A lysine on a loop of the target, a Segatella RelE/ParE family toxin from a type II toxin-antitoxin system, stands out at this site: it forms salt bridges with two aspartates of the starting nanobody. Nothing here has been assayed; structures and effects on binding are all predictions.

Target: MEVVWSDLALTQLDEVMDYVEEHFGLLTSQKVLHNILEKTDELAQYSTHGIYDARYTSWVSGQDMVIRHLLLAPNRVYYLIDGEQIVIMGIVHVKRSPQAVTSMIKRFLEEYDKNR

Starting nanobody: QLQLQESGPGLVKPSETLSLTCTVSGGSISSDNYFWGWIRQPPGKGLEWIGDIFGLIFPDYNPSLENRVTISVDTSKNQFSLKLSSVTAADTAVYYCARDEINEITEEITTVRGQGTLVTVSS

Backbone model:
């Protein structure tokens, strides 16, 4: 399977990395980045390793599409399984409201469905 | 056994900065996989999450407060602090420091909380 990143998730990753670099330096920022990349790259072999999101999966347009997330504290990394692709949808702090997560997922799916 | 103790002024004038310190004993603030943060309870209202810092490097703040709030850590003193700028009467509350841990399987959050300190914003 192939792991790809959405534009939203890349923006969110850049924001996290920029903050960590500014406040804690480049070395710490690189460690955080490598951990996120390592854990998301593992999904290529272990696509069902994350926690299944039944509610968000009910919003997808394809019958075989599934939404899951990894818990990489303090964040959840949401991803879509669509055939042989795993799409990293977004990175959300675990304490964000359900509305914030819902808005992110809806925004992703609207854009994803346009380009499918 | 982990203990958290709030300290700081109980009275703050409007427009000034509220500043509180949490002293941690019975554990190390440098332990990873924990959130170190602040919550408050305004009179007659429920608890409100202010913000926290995970693993000393990932701060997160309540969006309604994020432009006024800073949480910082002093590992040498085993302490973390809250600064809330430009306070008004609406910021009068009991303030608690807290340690949160998220269960990796259930995703449930377990909190250890201090006793709380009342901060009054008044002329």
């Amino acid at each position: 399977m192939e792991v790809v990143w959405s534009d939203l998730a890349l923006t969110q990753l850049d924001e996290v990395m920029d903050y960590v670099e500014e406040h804690f330096g480049l070395l710490t920022s690189q460690k955080v980045l490598h951990n996120i990349l390592e854990k998301t790259d593992e999904l290529a072999q272990y696509s069902t390793h994350g926690i299944y999101d039944a509610r968000y999966t009910s919003w997808v347009s394809g019958q075989d599409m599934v939404i899951r997330h990894l818990l990489l504290a303090p964040n959840r990394v949401y991803y879509l399984i669509d055939g042989e692709q795993i799409v990293i949808m977004g990175i959300v702090h675990v304490k964000r409201s359900p509305q914030a997560v819902t808005s992110m997922i809806k925004r992703f799916l609207e854009e994803y469905d346009k380009n499918r | 056994q982990l203990q958290l103790q709030e300290s700081g002024p109980g009275l703050v004038k409007p427009s000034e900065t509220l500043s509180l310190t949490c002293t941690v004993s019975g554990g190390s603030i440098s332990s990873d996989n924990y959130f170190w943060g602040w919550i408050r309870q305004p009179p007659g209202k429920g608890l409100e999450w202010i913000g926290d810092i995970f693993g000393l490097i990932f701060p997160d703040y309540n969006p309604s407060l994020e432009n006024r709030v800073t949480i910082s850590v002093d590992t040498s003193k085993n302490q973390f602090s809250l600064k809330l700028s430009s306070v008004t009467a609406a910021d009068t509350a009991v303030y608690y420091c807290a340690r949160d841990e998220i269960n990796e399987i259930t995703e449930e959050i377990t909190t250890v909380r201090g006793q709380g300190t009342l901060v009054t914003v008044s002329s």

Numbering is sequential along each chain. The lysine is target K95, and its partners are binder D52 and D100. Each trial alters the working design, the best so far.

Q: Would P59I and D60G, in CDR2, disrupt binding to the target?

A: No, they enhance predicted binding, and both are kept. I59 rests on target Y19, as the proline does. Glycine gives up the aspartate's hydrogen bond to target H93 and its salt bridge with R96, but binder W49 now packs against H93 and D52 hydrogen-bonds to it. Removing the side chain may let these neighbours close in, though neither substitution can be credited alone.

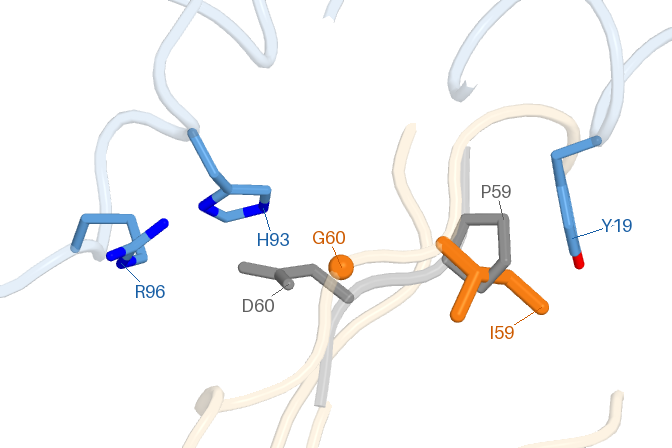
P59I and D60G with target Y19, H93 and R96; old side chains are gray, new ones orange and target residues blue. Only one of the repeated predictions is pictured each time, with dashes for its possible hydrogen bonds; some don't hold up in repeat predictions, and the text doesn't count them.

Q: Does I57L, in CDR2, reduce binding to the target?

A: No, it is predicted to increase it, and joins the working design. Isoleucine touches the target's helical residues V20, F24 and T28, while leucine retains only F24. The contacts do not explain the gain.

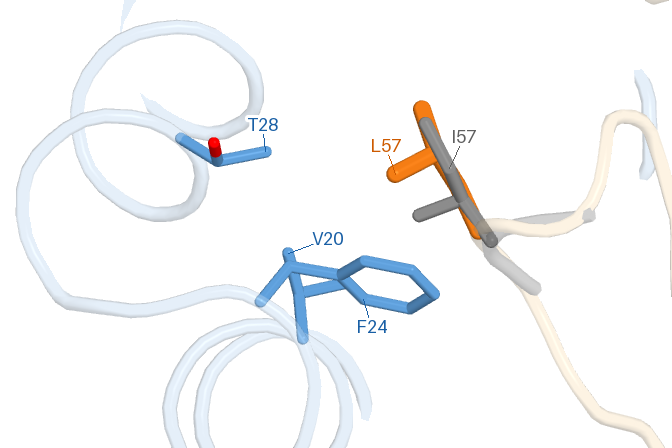
I57L with target V20, F24 and T28.

Q: Is I29V, in CDR1, harmful or helpful to the complex?

A: Neither; it is predicted to be roughly neutral, and is not kept. Neither residue makes lasting contact with the target, which probably explains the indifference.

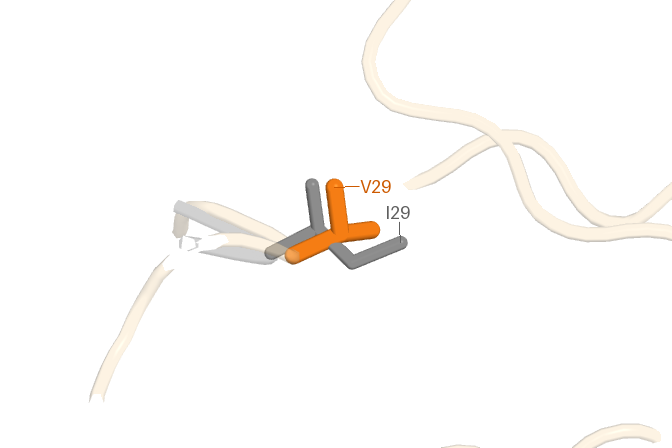
I29V, with no target residue near enough to draw.

Q: Suppose I102L were introduced into CDR3. What would happen to binding?

A: It would be expected to weaken, so I102 stays. Both isomers lie against target L71 and V94. Isoleucine's branching near the backbone may fit this hydrophobic patch better, but the contacts leave the cause open.

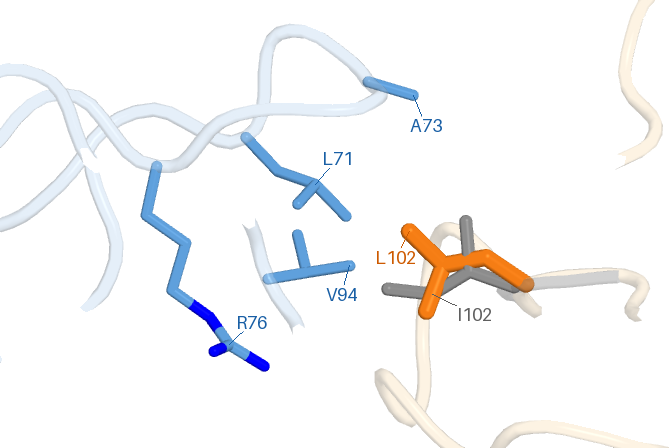
I102L with target L71, A73, R76 and V94.

Q: What's the likely effect of I59T?

A: A large predicted loss in binding, so I59 stays. Threonine still meets target Y19 and branches like isoleucine, but it is shorter and carries a hydroxyl. The aromatic ring seems to prefer a more hydrophobic partner.

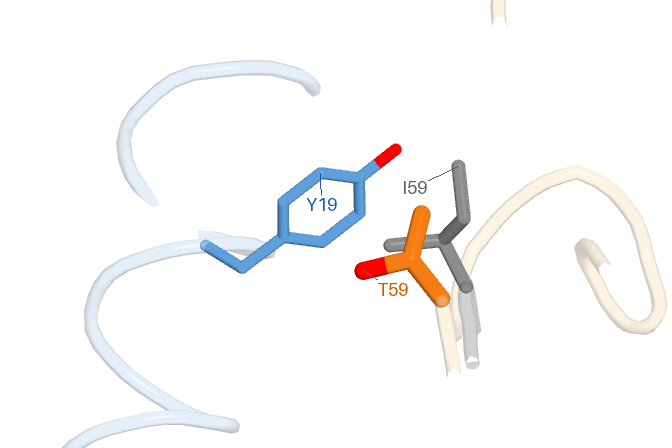
I59T with target Y19.

Q: Does F54Y, in CDR2, render the binder less effective at binding the target?

A: No, it is predicted to be more effective, and Y54 is adopted. Both rings sit against target loop residues A73 and P74. Elsewhere, binder E107 gains contact with target L71, and binder D100 loses packing against K95. The added hydroxyl shows no hydrogen bond to the target, so its advantage is unexplained.

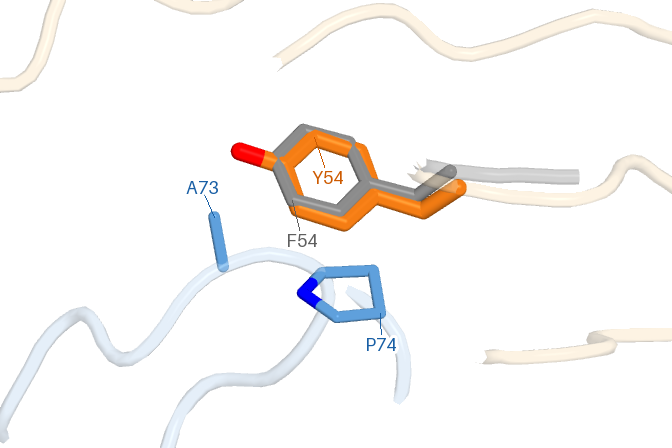
F54Y with target A73 and P74.

Q: Would I53N and I59L in CDR2, with I109P in CDR3, disrupt binding?

A: Yes, modelled binding is badly disrupted, and none is kept. L59 still meets target Y19, but N53 loses a glancing contact with it. Proline gives up I109's packing against target K95, and binder I102 loses target L71. Proline may reshape CDR3, though the blame cannot be divided.

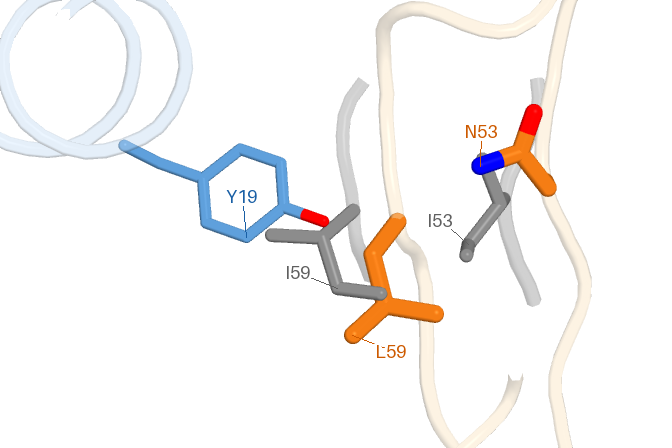
I53N and I59L with target Y19.

Q: Do Y61E in CDR2 and E107W in CDR3 reduce binding?

A: Yes, predicted binding falls sharply, and both are dropped. No reliable bound arrangement emerges. In the working design, Y61 has no stable target contact, whereas E107 touches target I51 and L71, hydrogen-bonds to H69 and forms a salt bridge with R76. Bulky, neutral tryptophan cannot replace that charge pairing, a plausible cause, though Y61E may contribute.

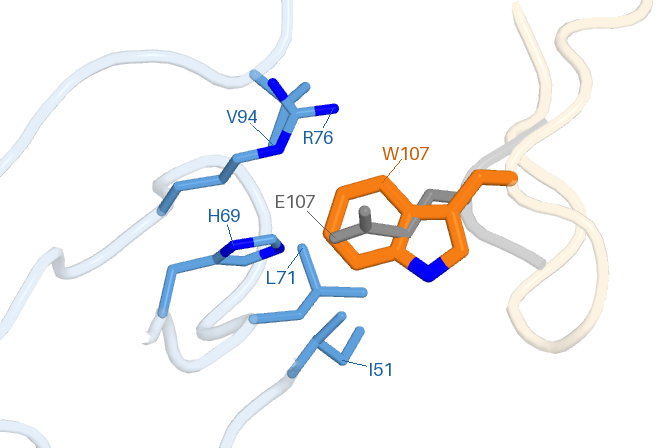
E107W with target I51, H69, L71, R76 and V94.

Q: Is I102Y harmful or helpful to the complex?

A: Very harmful in the prediction, so I102 stays. Tyrosine retains target L71 and V94 and adds a hydrogen bond to R76, but binder E107 stops packing against target H69. The larger ring may crowd the glutamate's site, costing more than the new bond returns.

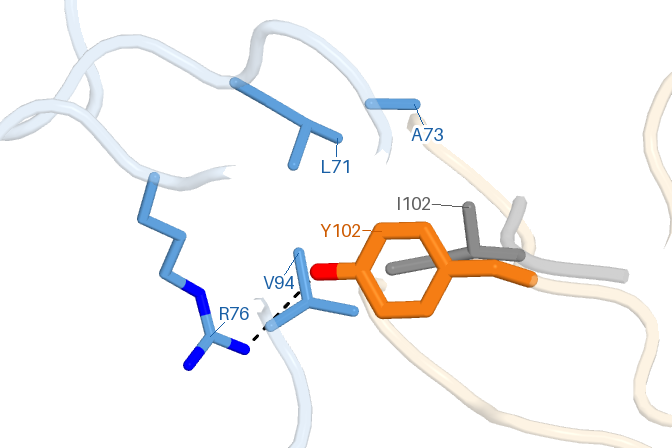
I102Y with target L71, A73, R76 and V94.

Q: Suppose Y54F, L56T and G60R were introduced into CDR2. What would happen to binding?

A: It is predicted to weaken greatly, and none is kept. F54 still covers target A73 and P74, though it undoes an earlier gain, and T56, like leucine, only grazes target F24. Arginine lies against target H93 and K95, while binder W49 loses both and D52 loses its hydrogen bond to H93. The long side chain appears to displace its neighbours, but its share of the loss is not isolated.

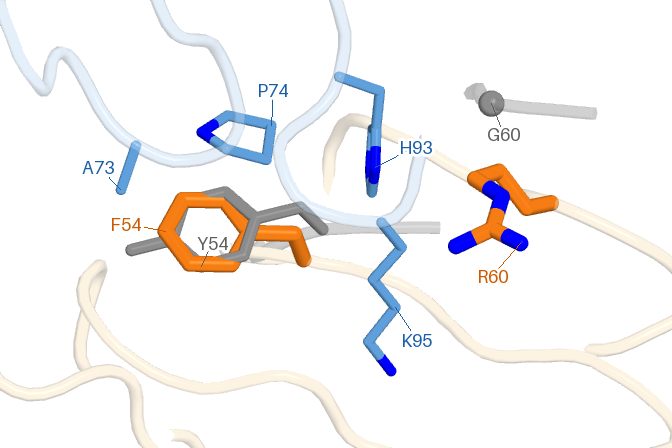
Y54F and G60R with target A73, P74, H93 and K95.

Q: What's the likely effect of G60N?

A: A large loss in computed binding, so G60 stays. Asparagine packs against target H93 and hydrogen-bonds to it, while binder W49 loses its packing there and D52 its hydrogen bond. Aspartate and arginine at this position also lack those neighbouring interactions, suggesting that glycine's value is the room it leaves.

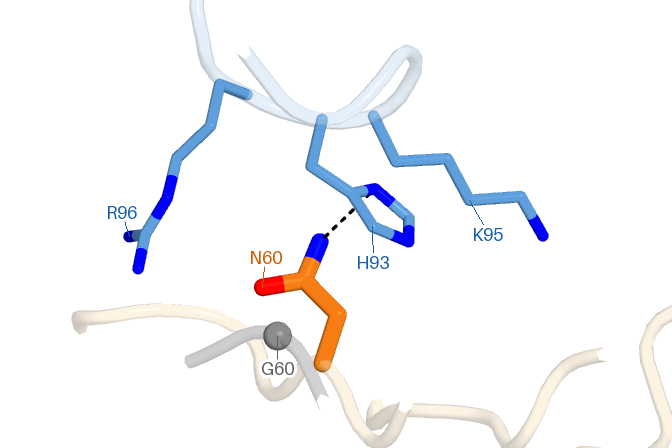
G60N with target H93, K95 and R96.

Q: Do F35L in CDR1, with Y54W and L57Y in CDR2, render the binder less effective?

A: Yes, far less effective by prediction, and all are discarded. F35 presses against target P74, H93 and V94, which leucine only brushes. W54 retains target A73 and P74. Y57 spreads from target F24 onto V20, T28 and V32, while binder F58 loses V20. Losing F35's ring may matter, but so may the added bulk in CDR2.

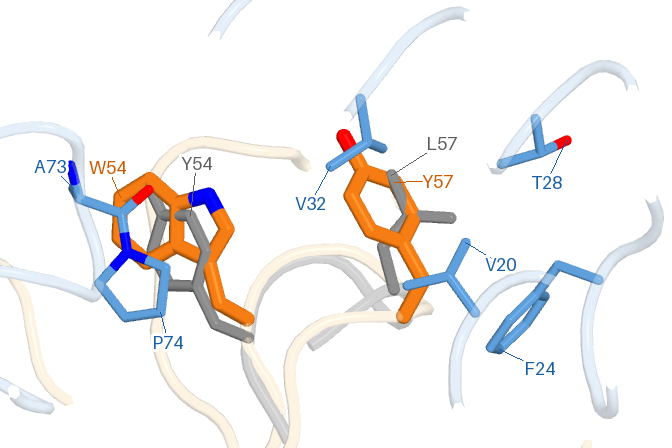
Y54W and L57Y with target V20, F24, T28, V32, A73 and P74.

Q: Would G55D and F58L in CDR2, with N103D in CDR3, disrupt binding?

A: No, they enhance predicted binding, and all enter the working design. F58 reaches target V16, V20, V32 and P74, whereas leucine keeps only P74. Binder position 55 still makes no stable target contact, and 103 still just skims target L71. These contacts do not account for the gain or show which substitution supplies it.

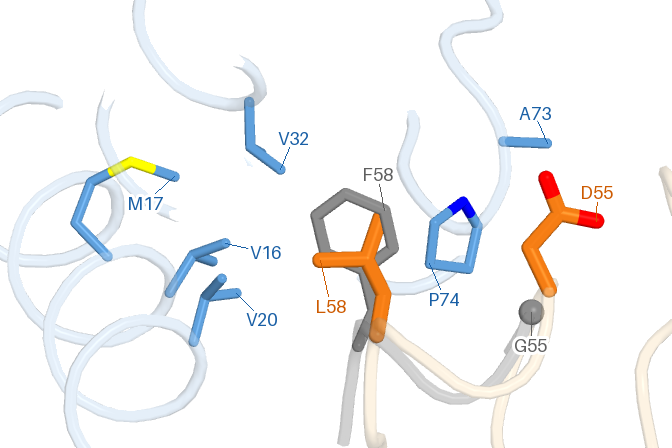
G55D and F58L with target V16, M17, V20, V32, A73 and P74.

Q: Do L56G and G60N reduce binding?

A: Yes, greatly in the prediction, and neither is kept. Beforehand, L56 only grazes target F24, and G60 target H93; afterwards, the binder cannot be placed with confidence. G60N is already unfavorable alone, and a new glycine might also loosen CDR2.

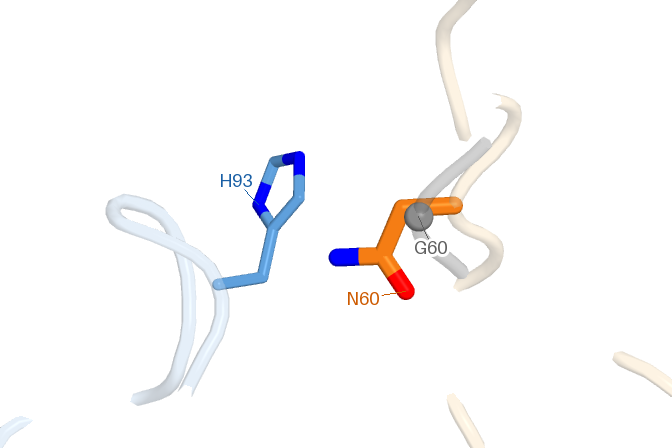
G60N with target H93.

Q: Is I59N harmful or helpful to the complex?

A: It is predicted to be very harmful, and I59 stays. Asparagine remains against target Y19, so the contact itself survives. As with threonine, a polar side chain probably suits that ring less well than isoleucine does.

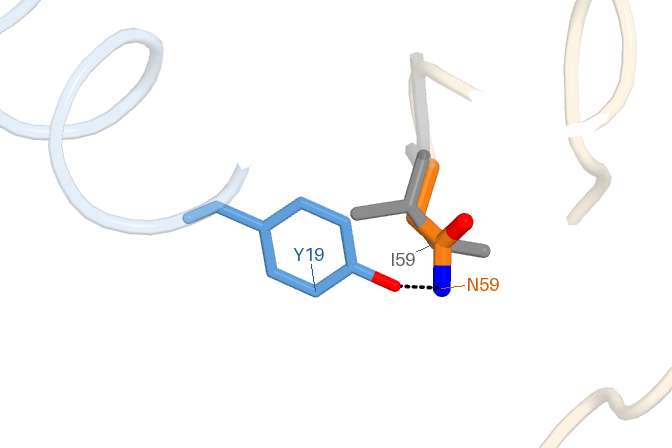
I59N with target Y19.

Q: Suppose Y54I were introduced. What would happen to binding?

A: It would be expected to weaken severely, so Y54 stays. Tyrosine lies against target A73 and P74, while the isoleucine variant yields no dependable complex. Flat aromatic rings often stack well on proline, and a branched aliphatic side chain may be a poor replacement.

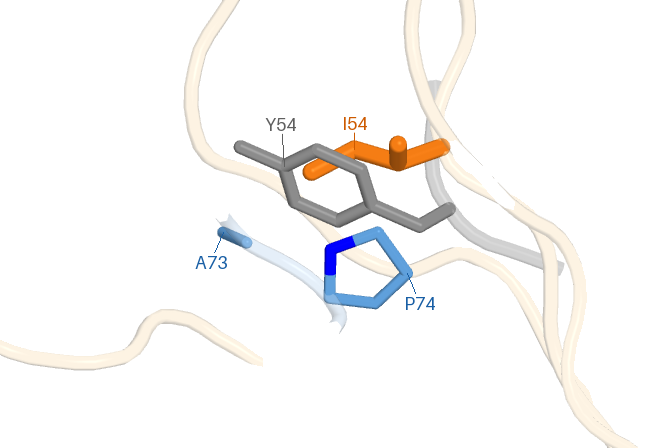
Y54I with target A73 and P74.

The best design overall carries F54Y, G55D, I57L, F58L, P59I, D60G and N103D. Its interface is modelled with confidence, and it is predicted to bind far better than the starting nanobody.

Final sequence: QLQLQESGPGLVKPSETLSLTCTVSGGSISSDNYFWGWIRQPPGKGLEWIGDIYDLLLIGYNPSLENRVTISVDTSKNQFSLKLSSVTAADTAVYYCARDEIDEITEEITTVRGQGTLVTVSS

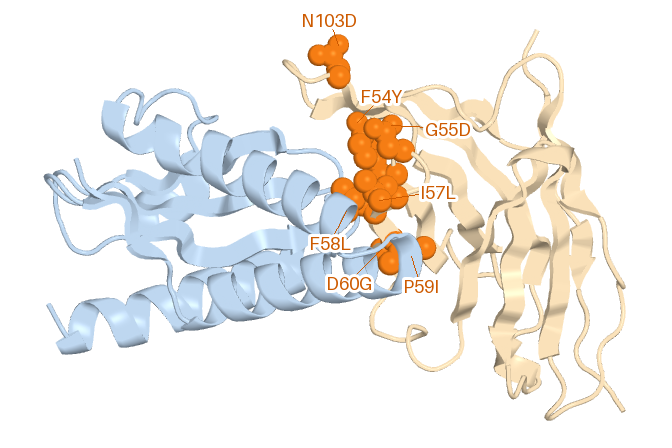
The final complex, with the target pale blue, the binder pale orange and side chains that differ from the start as orange spheres.

The predictions favor a binder that surrounds the target's H93 to K95 loop. Binder D52 and D100 pair with the lysine, F35, W49 and I109 supply hydrophobic packing, and glycine at 60 apparently leaves room for W49 and D52 to reach the histidine. In CDR2, they favor tyrosine at 54 against target A73 and P74, isoleucine at 59 against target Y19, and leucine at 57 against target F24 and T28. Leucine at 58, on target P74, is supported only as part of a group. In CDR3, they favor isoleucine at 102 on target L71 and V94 and, less certainly, glutamate at 107 facing target H69 and R76.

They argue against polar residues at binder position 59, asparagine or arginine at 60, isoleucine in place of the ring at 54, and leucine or tyrosine at 102. A new hydrogen bond that comes at the expense of a neighbour's contacts looks like a poor trade on this target.